Client: The target is a HicB-like antitoxin protein from Pectobacterium, and the site spans several strands and a helix.

Target sequence: MMKYTICIHQAENGDHSGFVPDIAGCYFAGNSLEAAIADAYAAIDTHLVYQAEKGKAIPLAKDISEYINDDDCRNSYLTCIDIDIAKYTANAI

Starting nanobody: QLQLVESGGGLVQAGGSMRLSCAASRNVDLFVMGWHRQAPGKQRELVAKIFFSFISYADSVKGRFTISRDNTKNTVYLQMNSLKVEDTAVYYCAAEDSRIFVDYWGQGTQVTVSS

Predicted structure:
């Protein structure tokens, strides 16, 4: 299991959007917190499959404390999600 | 397929301001929209990008450039203030779909900053 930090912003209308700082280009969104979290799992899966297909190492997750003062996460909150990376390192589905 | 058309480039004196526009042919709400630039003999570099409320700038333009978007017009803007000769480049609008790993590019607009 790897704990990826995610940076999430809630808009006034309830839309949520965010990105995964340890995975370059990995963005997600949803019309609720639950939808955005589900999309984050999908976005991470898509990126890790892509990187494994390219023969690249799975991005290592930095500790969440590395991002507490990150300018890109300003006006948002940080949390972690657990990813089972075994399926990507073994070229599994 | 997505078409991006830049406008607003031209000649400006150092210290001046200019606003670039990028019109998209369809809705781009779920794209990471951005501006890149390429000076003669240099590689294309990211200037600014925007996804919902998340905005990022190259260090060389922070405090001088502002990216924004109007989703009702499918348009992204780059407001460039306090322009320097070093800002002279062709500016490209880009839309990134990170789920299919496809980028869409405009044809570019020339910005020339004279001293």
């Amino acid at each position: 299991m790897m704990k990826y930090t995610i940076c999430i912003h809630q808009a006034e209308n309830g839309d949520h959007s965010g990105f995964v700082p340890d995975i370059a280009g990995c963005y997600f969104a949803g019309n609720s917190l639950e939808a955005a979290i589900a999309d984050a799992y999908a976005a991470i899966d898509t990126h890790l499959v892509y990187q494994a297909e390219k023969g690249k190492a799975i991005p290592l997750a930095k500790d969440i404390s590395e991002y507490i003062n990150d300018d890109d996460c300003r006006n948002s909150y940080l949390t972690c999600i657990d990813i089972d990376i075994a399926k990507y390192t073994a070229n599994a589905i | 397929q997505l078409q991006l058309v830049e406008s607003g480039g031209g000649l400006v004196q150092a210290g001046g301001s200019m606003r670039l526009s990028c019109a998209a042919s369809r809705n781009v709400d779920l794209f990471v929209m951005g501006w890149h630039r390429q000076a003669p003999g240099k590689q294309r570099e990211l200037v600014a990008k925007i996804f919902f409320s998340f905005i990022s700038y190259a260090d060389s333009v922070k405090g001088r450039f502002t990216i924004s978007r109007d989703n009702t017009k499918n348009t992204v803007y780059l407001q460039m203030n306090s322009l320097k000769v070093e800002d002279t480049a062709v500016y490209y609008c880009a839309a990134e779909d990170s789920r299919i790993f496809v980028d869409y590019w405009g044809q570019g607009t020339q910005v020339t900053v004279s001293s």

How do they meet?

Consultant: With each chain numbered sequentially, binder CDR2 residues Phe51 to Phe54 lie over the strands, while binder Val32 and Lys49 meet target Tyr27. In CDR3, Ser98, Arg99 and Phe101 engage the helix. Every structure and effect here is computed from models of the interface, not measured. Each candidate is compared with the template, the best design so far.

Client: What does p.Phe51Leu/p.Phe101Tyr do to the nanobody?

Consultant: It ranks far worse. Binder Phe51 rests against target Tyr27 and Phe28, and Phe101 against target Thr46, His47 and Tyr50. Removing one ring and adding a hydroxyl to the other may spoil these fits, but the candidate has no reliable placement to inspect.

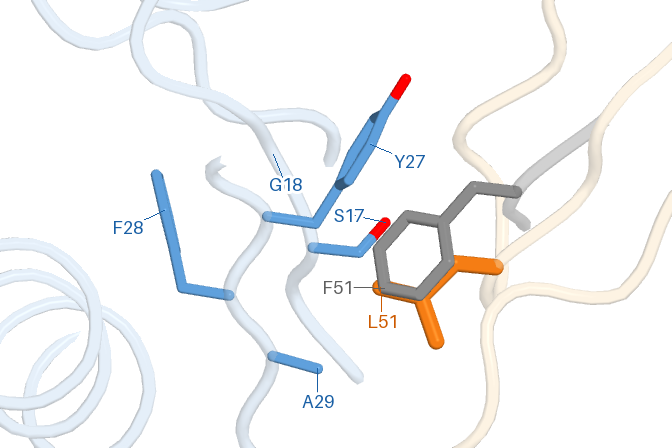
The p.Phe51Leu substitution, old side chain gray and new orange, with target Tyr27, Phe28 and Ala29 in blue. Dashes in these pictures mark polar contacts in a single prediction; the description keeps to bonds found in a majority of the models.

Client: And p.Ser53Asn/p.Arg99Phe/p.Phe101Leu?

Consultant: It is predicted to bind far worse, with no dependable binding geometry. Binder Arg99 normally forms a salt bridge with target Asp39 and a hydrogen bond to the target's Tyr27 backbone. A phenylalanine side chain can do neither, though the other substitutions may also contribute.

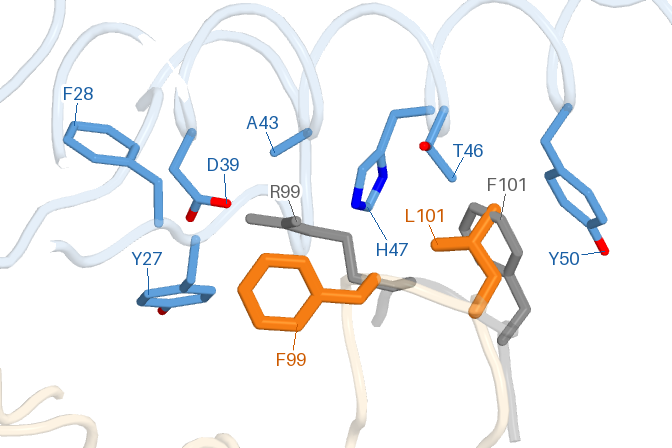
Substitutions p.Arg99Phe/p.Phe101Leu, with target Asp39, His47 and Tyr50.

Client: How about p.Phe51Trp/p.Phe52Ile/p.Phe101Met?

Consultant: This is expected to hurt greatly, and its contacts are uncertain. The replaced rings cover the target's strands and helix. All the replacements are hydrophobic, which suggests that shape matters as well as oiliness.

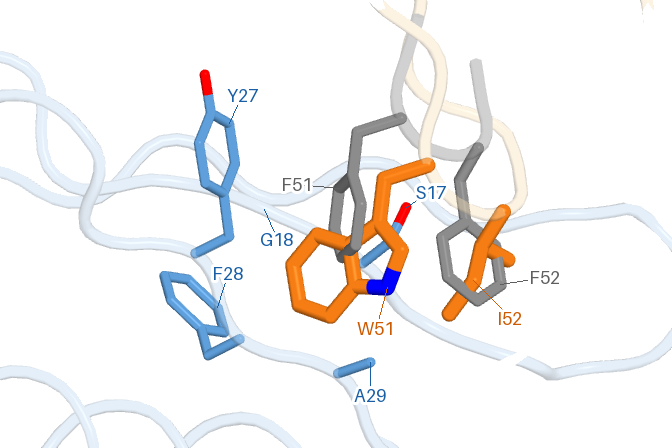
Substitutions p.Phe51Trp/p.Phe52Ile, with target Ser17, Tyr27 and Phe28.

Client: What about p.Lys49Leu/p.Ser98Gly/p.Phe101Tyr?

Consultant: It is predicted to be severely damaging, and no trustworthy complex emerges. It removes the binder side chains that hydrogen bond to target Tyr27 and the Gly25 backbone. That is a plausible cost, but it cannot be separated from the change at binder Phe101.

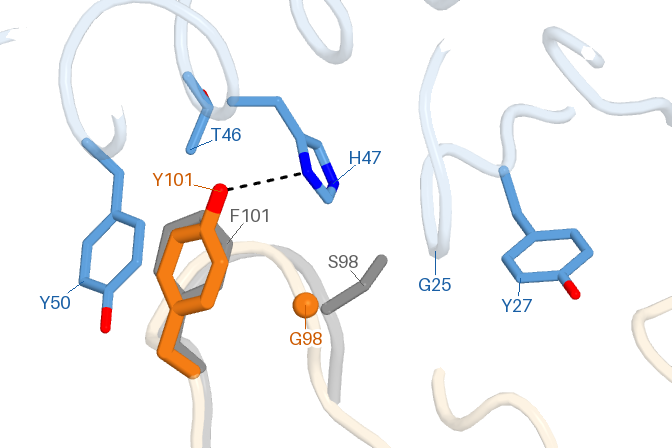
Substitutions p.Ser98Gly/p.Phe101Tyr, with target Gly25, His47 and Tyr50.

Client: And p.Ser53Gly/p.Phe54Leu?

Consultant: This ranks better and becomes the template. Binder Leu54 keeps the ring's contacts with target His9, Ser17, Gly18 and Phe19, trading Cys7 and Ser76 for Tyr27. Gly53 only grazes target His9 and Ser17. Binder Phe51 now also reaches target Ser17 and Ala29, and Arg99 meets target Thr46. The smaller residues may let the loop settle closer.

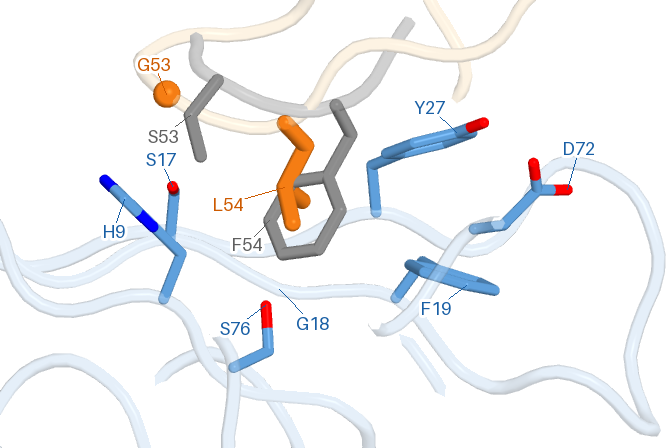
Substitutions p.Ser53Gly/p.Phe54Leu, with target His9, Ser17, Phe19 and Tyr27.

Client: What happens with p.Leu54Phe/p.Ile55Thr?

Consultant: It is predicted to bind worse. The restored ring regains target Cys7 and Ser76 and adds Ile8, but leaves Tyr27, while binder Arg99 loses target Thr46. Thr55 merely brushes target Asp72. Leucine probably fits better despite its shorter reach, though its effect is not isolated.

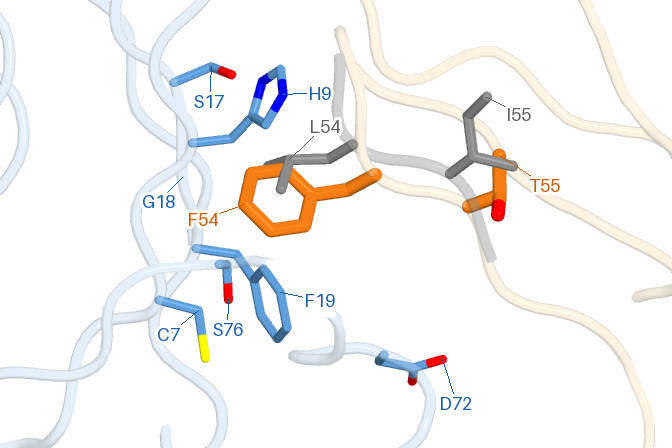
Substitutions p.Leu54Phe/p.Ile55Thr, with target Cys7, Phe19, Asp72 and Ser76.

Client: And p.Asp29Ser/p.Asp103Glu?

Consultant: The pair is predicted to be tolerated, ranking about the same, so the template stays. Neither binder position contacts the target consistently before or after, which fits the neutral result.

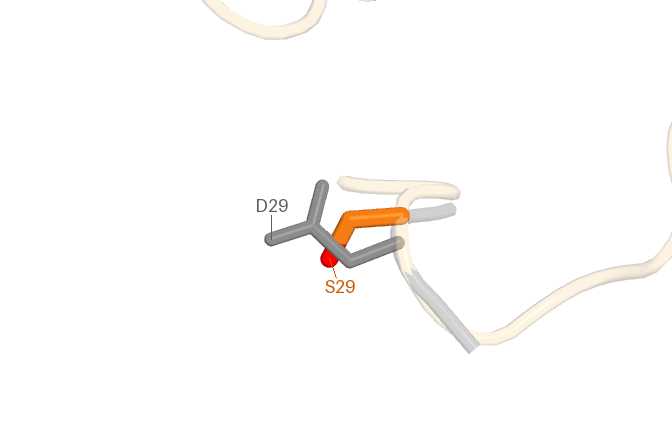
The p.Asp29Ser substitution, with no target residue near enough to draw.

Client: How does p.Lys49Asn/p.Gly53Ser fare?

Consultant: It is predicted to destabilize the complex. Binder Asn49, shorter than lysine, loses the hydrogen bond to target Tyr27, and the template's bond from binder Ser56 to target Asp72 also disappears. Ser53 gains a hydrogen bond to target His9, apparently too little compensation.

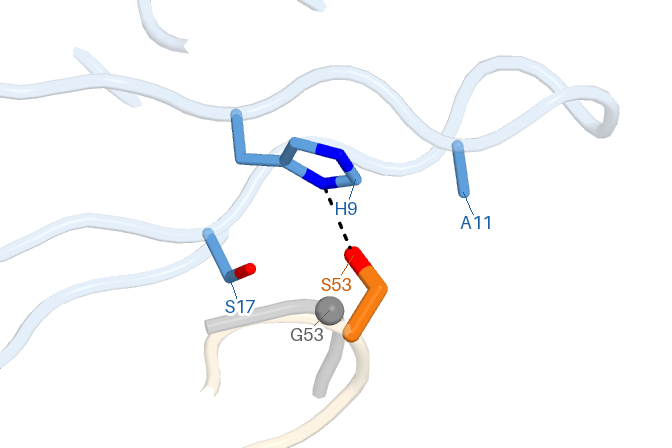
The p.Gly53Ser substitution, with target His9, Ala11 and Ser17.

Client: What of p.Lys49Gly/p.Phe52Leu/p.Leu54Tyr?

Consultant: That ranks far worse and cannot be placed reliably. Glycine removes the amine that bonds to target Tyr27, while tyrosine may crowd the strand surface where binder Leu54 sits. The share due to position 52 is unknown.

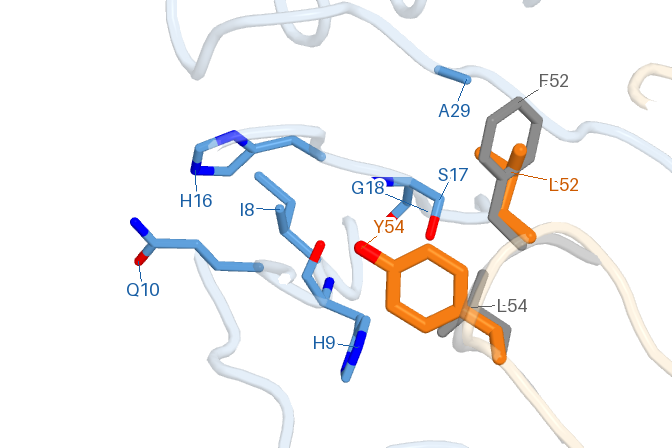
Substitutions p.Phe52Leu/p.Leu54Tyr laid onto the template's pose, with target His9, Ser17 and Ala29.

Client: And p.Val32Arg/p.Ser98Tyr?

Consultant: Together they are expected to hurt badly, leaving the binding mode unresolved. In the template, Val32 leans on target Tyr27, and Ser98 hydrogen bonds with target Gly25 and His47. Much larger side chains may not fit these spaces.

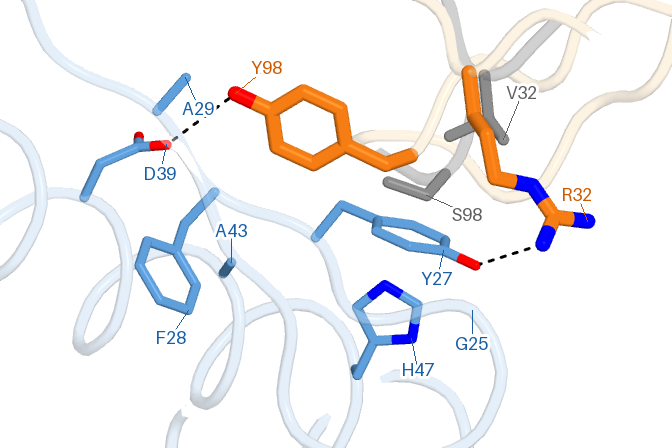
Substitutions p.Val32Arg/p.Ser98Tyr, with target Gly25, Tyr27 and His47.

Client: What does p.Phe52Gln/p.Leu54Phe/p.Phe101Trp do?

Consultant: It is predicted to bind far worse. Binder Trp101 keeps the same helix partners, and Ser98 gains a hydrogen bond to target His47. However, Gln52 loses target Ala29, Phe51 loses target Ser17 and Ala29, and both Phe54 and Lys49 give up interactions with target Tyr27. A poorer CDR2 fit seems the likeliest cause.

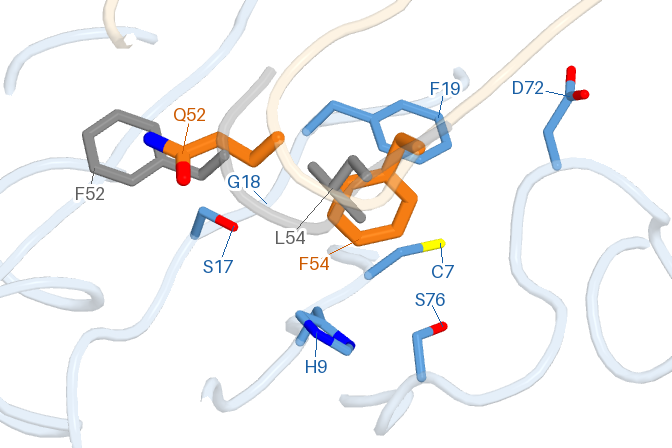
Substitutions p.Phe52Gln/p.Leu54Phe, with target Cys7, His9, Ser17 and Phe19.

Client: How about p.Phe52Gly/p.Ile55Thr/p.Val102Ser?

Consultant: This is predicted to be advantageous, and all three enter the template. Binder Gly52 gives up the ring's packing against target Ser17 and Ala29, but the neighboring Gly53 backbone gains a hydrogen bond to that serine. Glycine's flexibility may permit this. Thr55 only skims target Asp72, and position 102 has no lasting contact either way, though neither can be ruled out as a contributor.

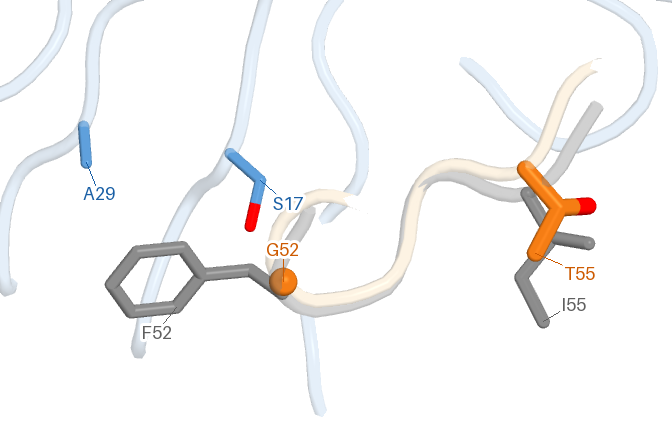
Substitutions p.Phe52Gly/p.Ile55Thr, with target Ser17 and Ala29.

Client: And p.Thr55Arg/p.Ser56Lys/p.Ser98Arg?

Consultant: It is predicted to destabilize the complex greatly. Binder Lys56 replaces a hydrogen bond to target Asp72 with a salt bridge, while Arg55 hardly engages. Arg98 leaves target His47 for Asp39 and the Tyr27 backbone, and binder Arg99 loses its own bond to that backbone. The adjacent arginines may compete, outweighing the new salt bridges.

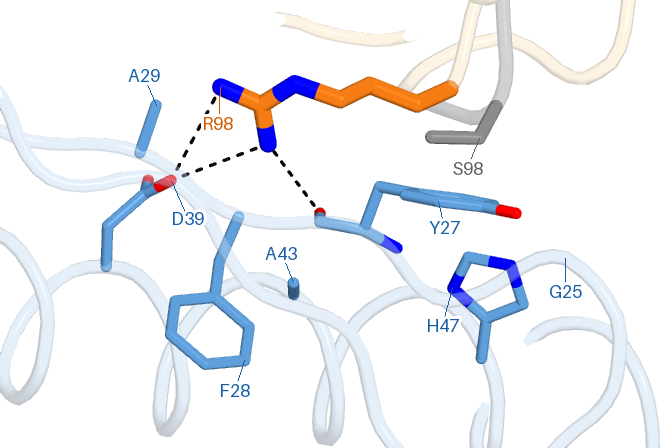
The p.Ser98Arg substitution, with target Tyr27, Asp39 and His47.

Client: What about p.Gly53Pro/p.Leu54Ile/p.Ser56Asp?

Consultant: It ranks far worse, without a credible bound arrangement. Proline restricts the backbone that bonds to target Ser17, isoleucine reshapes the side chain lying on the strands, and aspartate could repel target Asp72. Any of these might be responsible.

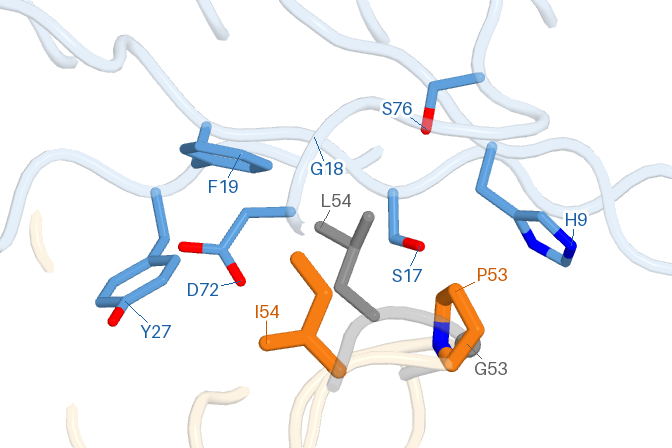
Substitutions p.Gly53Pro/p.Leu54Ile, with target His9, Ser17 and Phe19.

Client: And p.Phe51Ile/p.Gly53Gln/p.Ser98Pro?

Consultant: These are predicted to be highly damaging, and the new contacts cannot be trusted. The binder loses its ring against target Tyr27 and Phe28, along with a flexible glycine. Proline also lacks a backbone amide hydrogen, which may cost the bond to target His47.

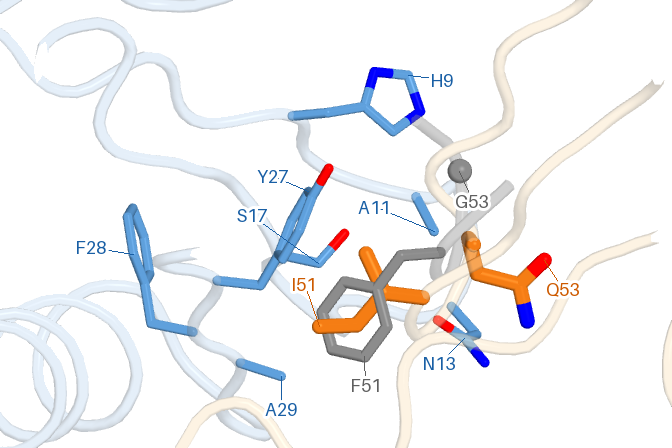
Substitutions p.Phe51Ile/p.Gly53Gln, with target Ser17, Tyr27 and Phe28.

Client: How does p.Leu30Gly/p.Phe31His/p.Asp103Glu fare?

Consultant: It is expected to help and becomes the template. None of these binder positions contacts the target steadily, before or after, so direct contacts do not explain the gain. Binder Ser98 recovers its hydrogen bond to the target's Gly25 backbone, perhaps through an indirect shift in the loops.

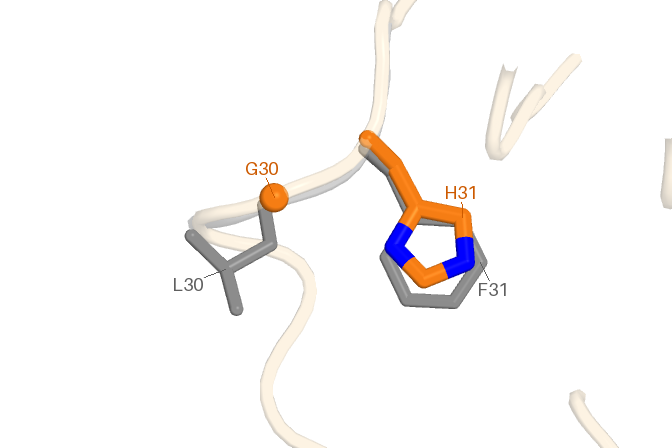
Substitutions p.Leu30Gly/p.Phe31His, with no target residue near enough to draw.

Client: Which design is best overall?

Consultant: The current template, which ranks far better than the start and has a confidently predicted interface. It carries p.Leu30Gly/p.Phe31His/p.Phe52Gly/p.Ser53Gly/p.Phe54Leu/p.Ile55Thr/p.Val102Ser/p.Asp103Glu.

Final sequence: QLQLVESGGGLVQAGGSMRLSCAASRNVDGHVMGWHRQAPGKQRELVAKIFGGLTSYADSVKGRFTISRDNTKNTVYLQMNSLKVEDTAVYYCAAEDSRIFSEYWGQGTQVTVSS

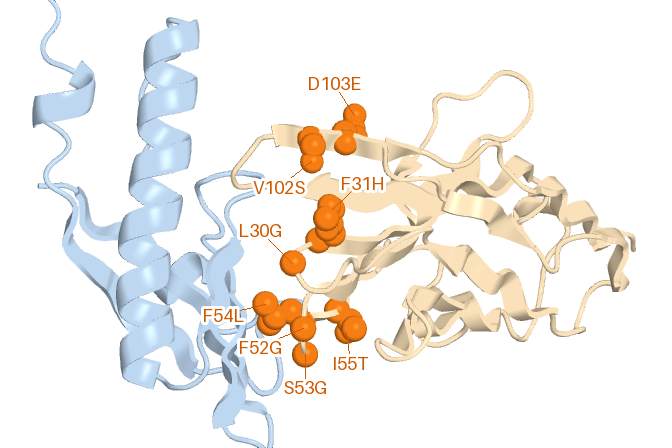
The final complex, target pale blue and binder pale orange, with side chains that differ from the start as orange spheres.

Client: So what does this target want from a binder?

Consultant: Over the strands, the predictions favor aromatic Phe51 followed by a compact, flexible stretch: glycines at 52 and 53, with a backbone bond to target Ser17, then Leu54 against target His9 and Ser17 to Phe19. Target Tyr27 suits the binder's small hydrophobic Val32 and long hydrogen-bonding Lys49. On the target's acidic loop, Asp72 bonds with binder Ser56, and Asp71 forms a salt bridge with framework Lys62.

Along the helix, they favor small polar Ser98, positively charged Arg99 opposite target Asp39, and Phe101 against target Thr46, His47 and Tyr50.

They disfavor bulky residues at binder position 98, a ring at 54, and replacing Lys49, Phe51, Arg99 or Phe101. Extra salt bridges are no sure gain when existing bonds are displaced. Because the substitutions all come in groups, each preference remains an inference.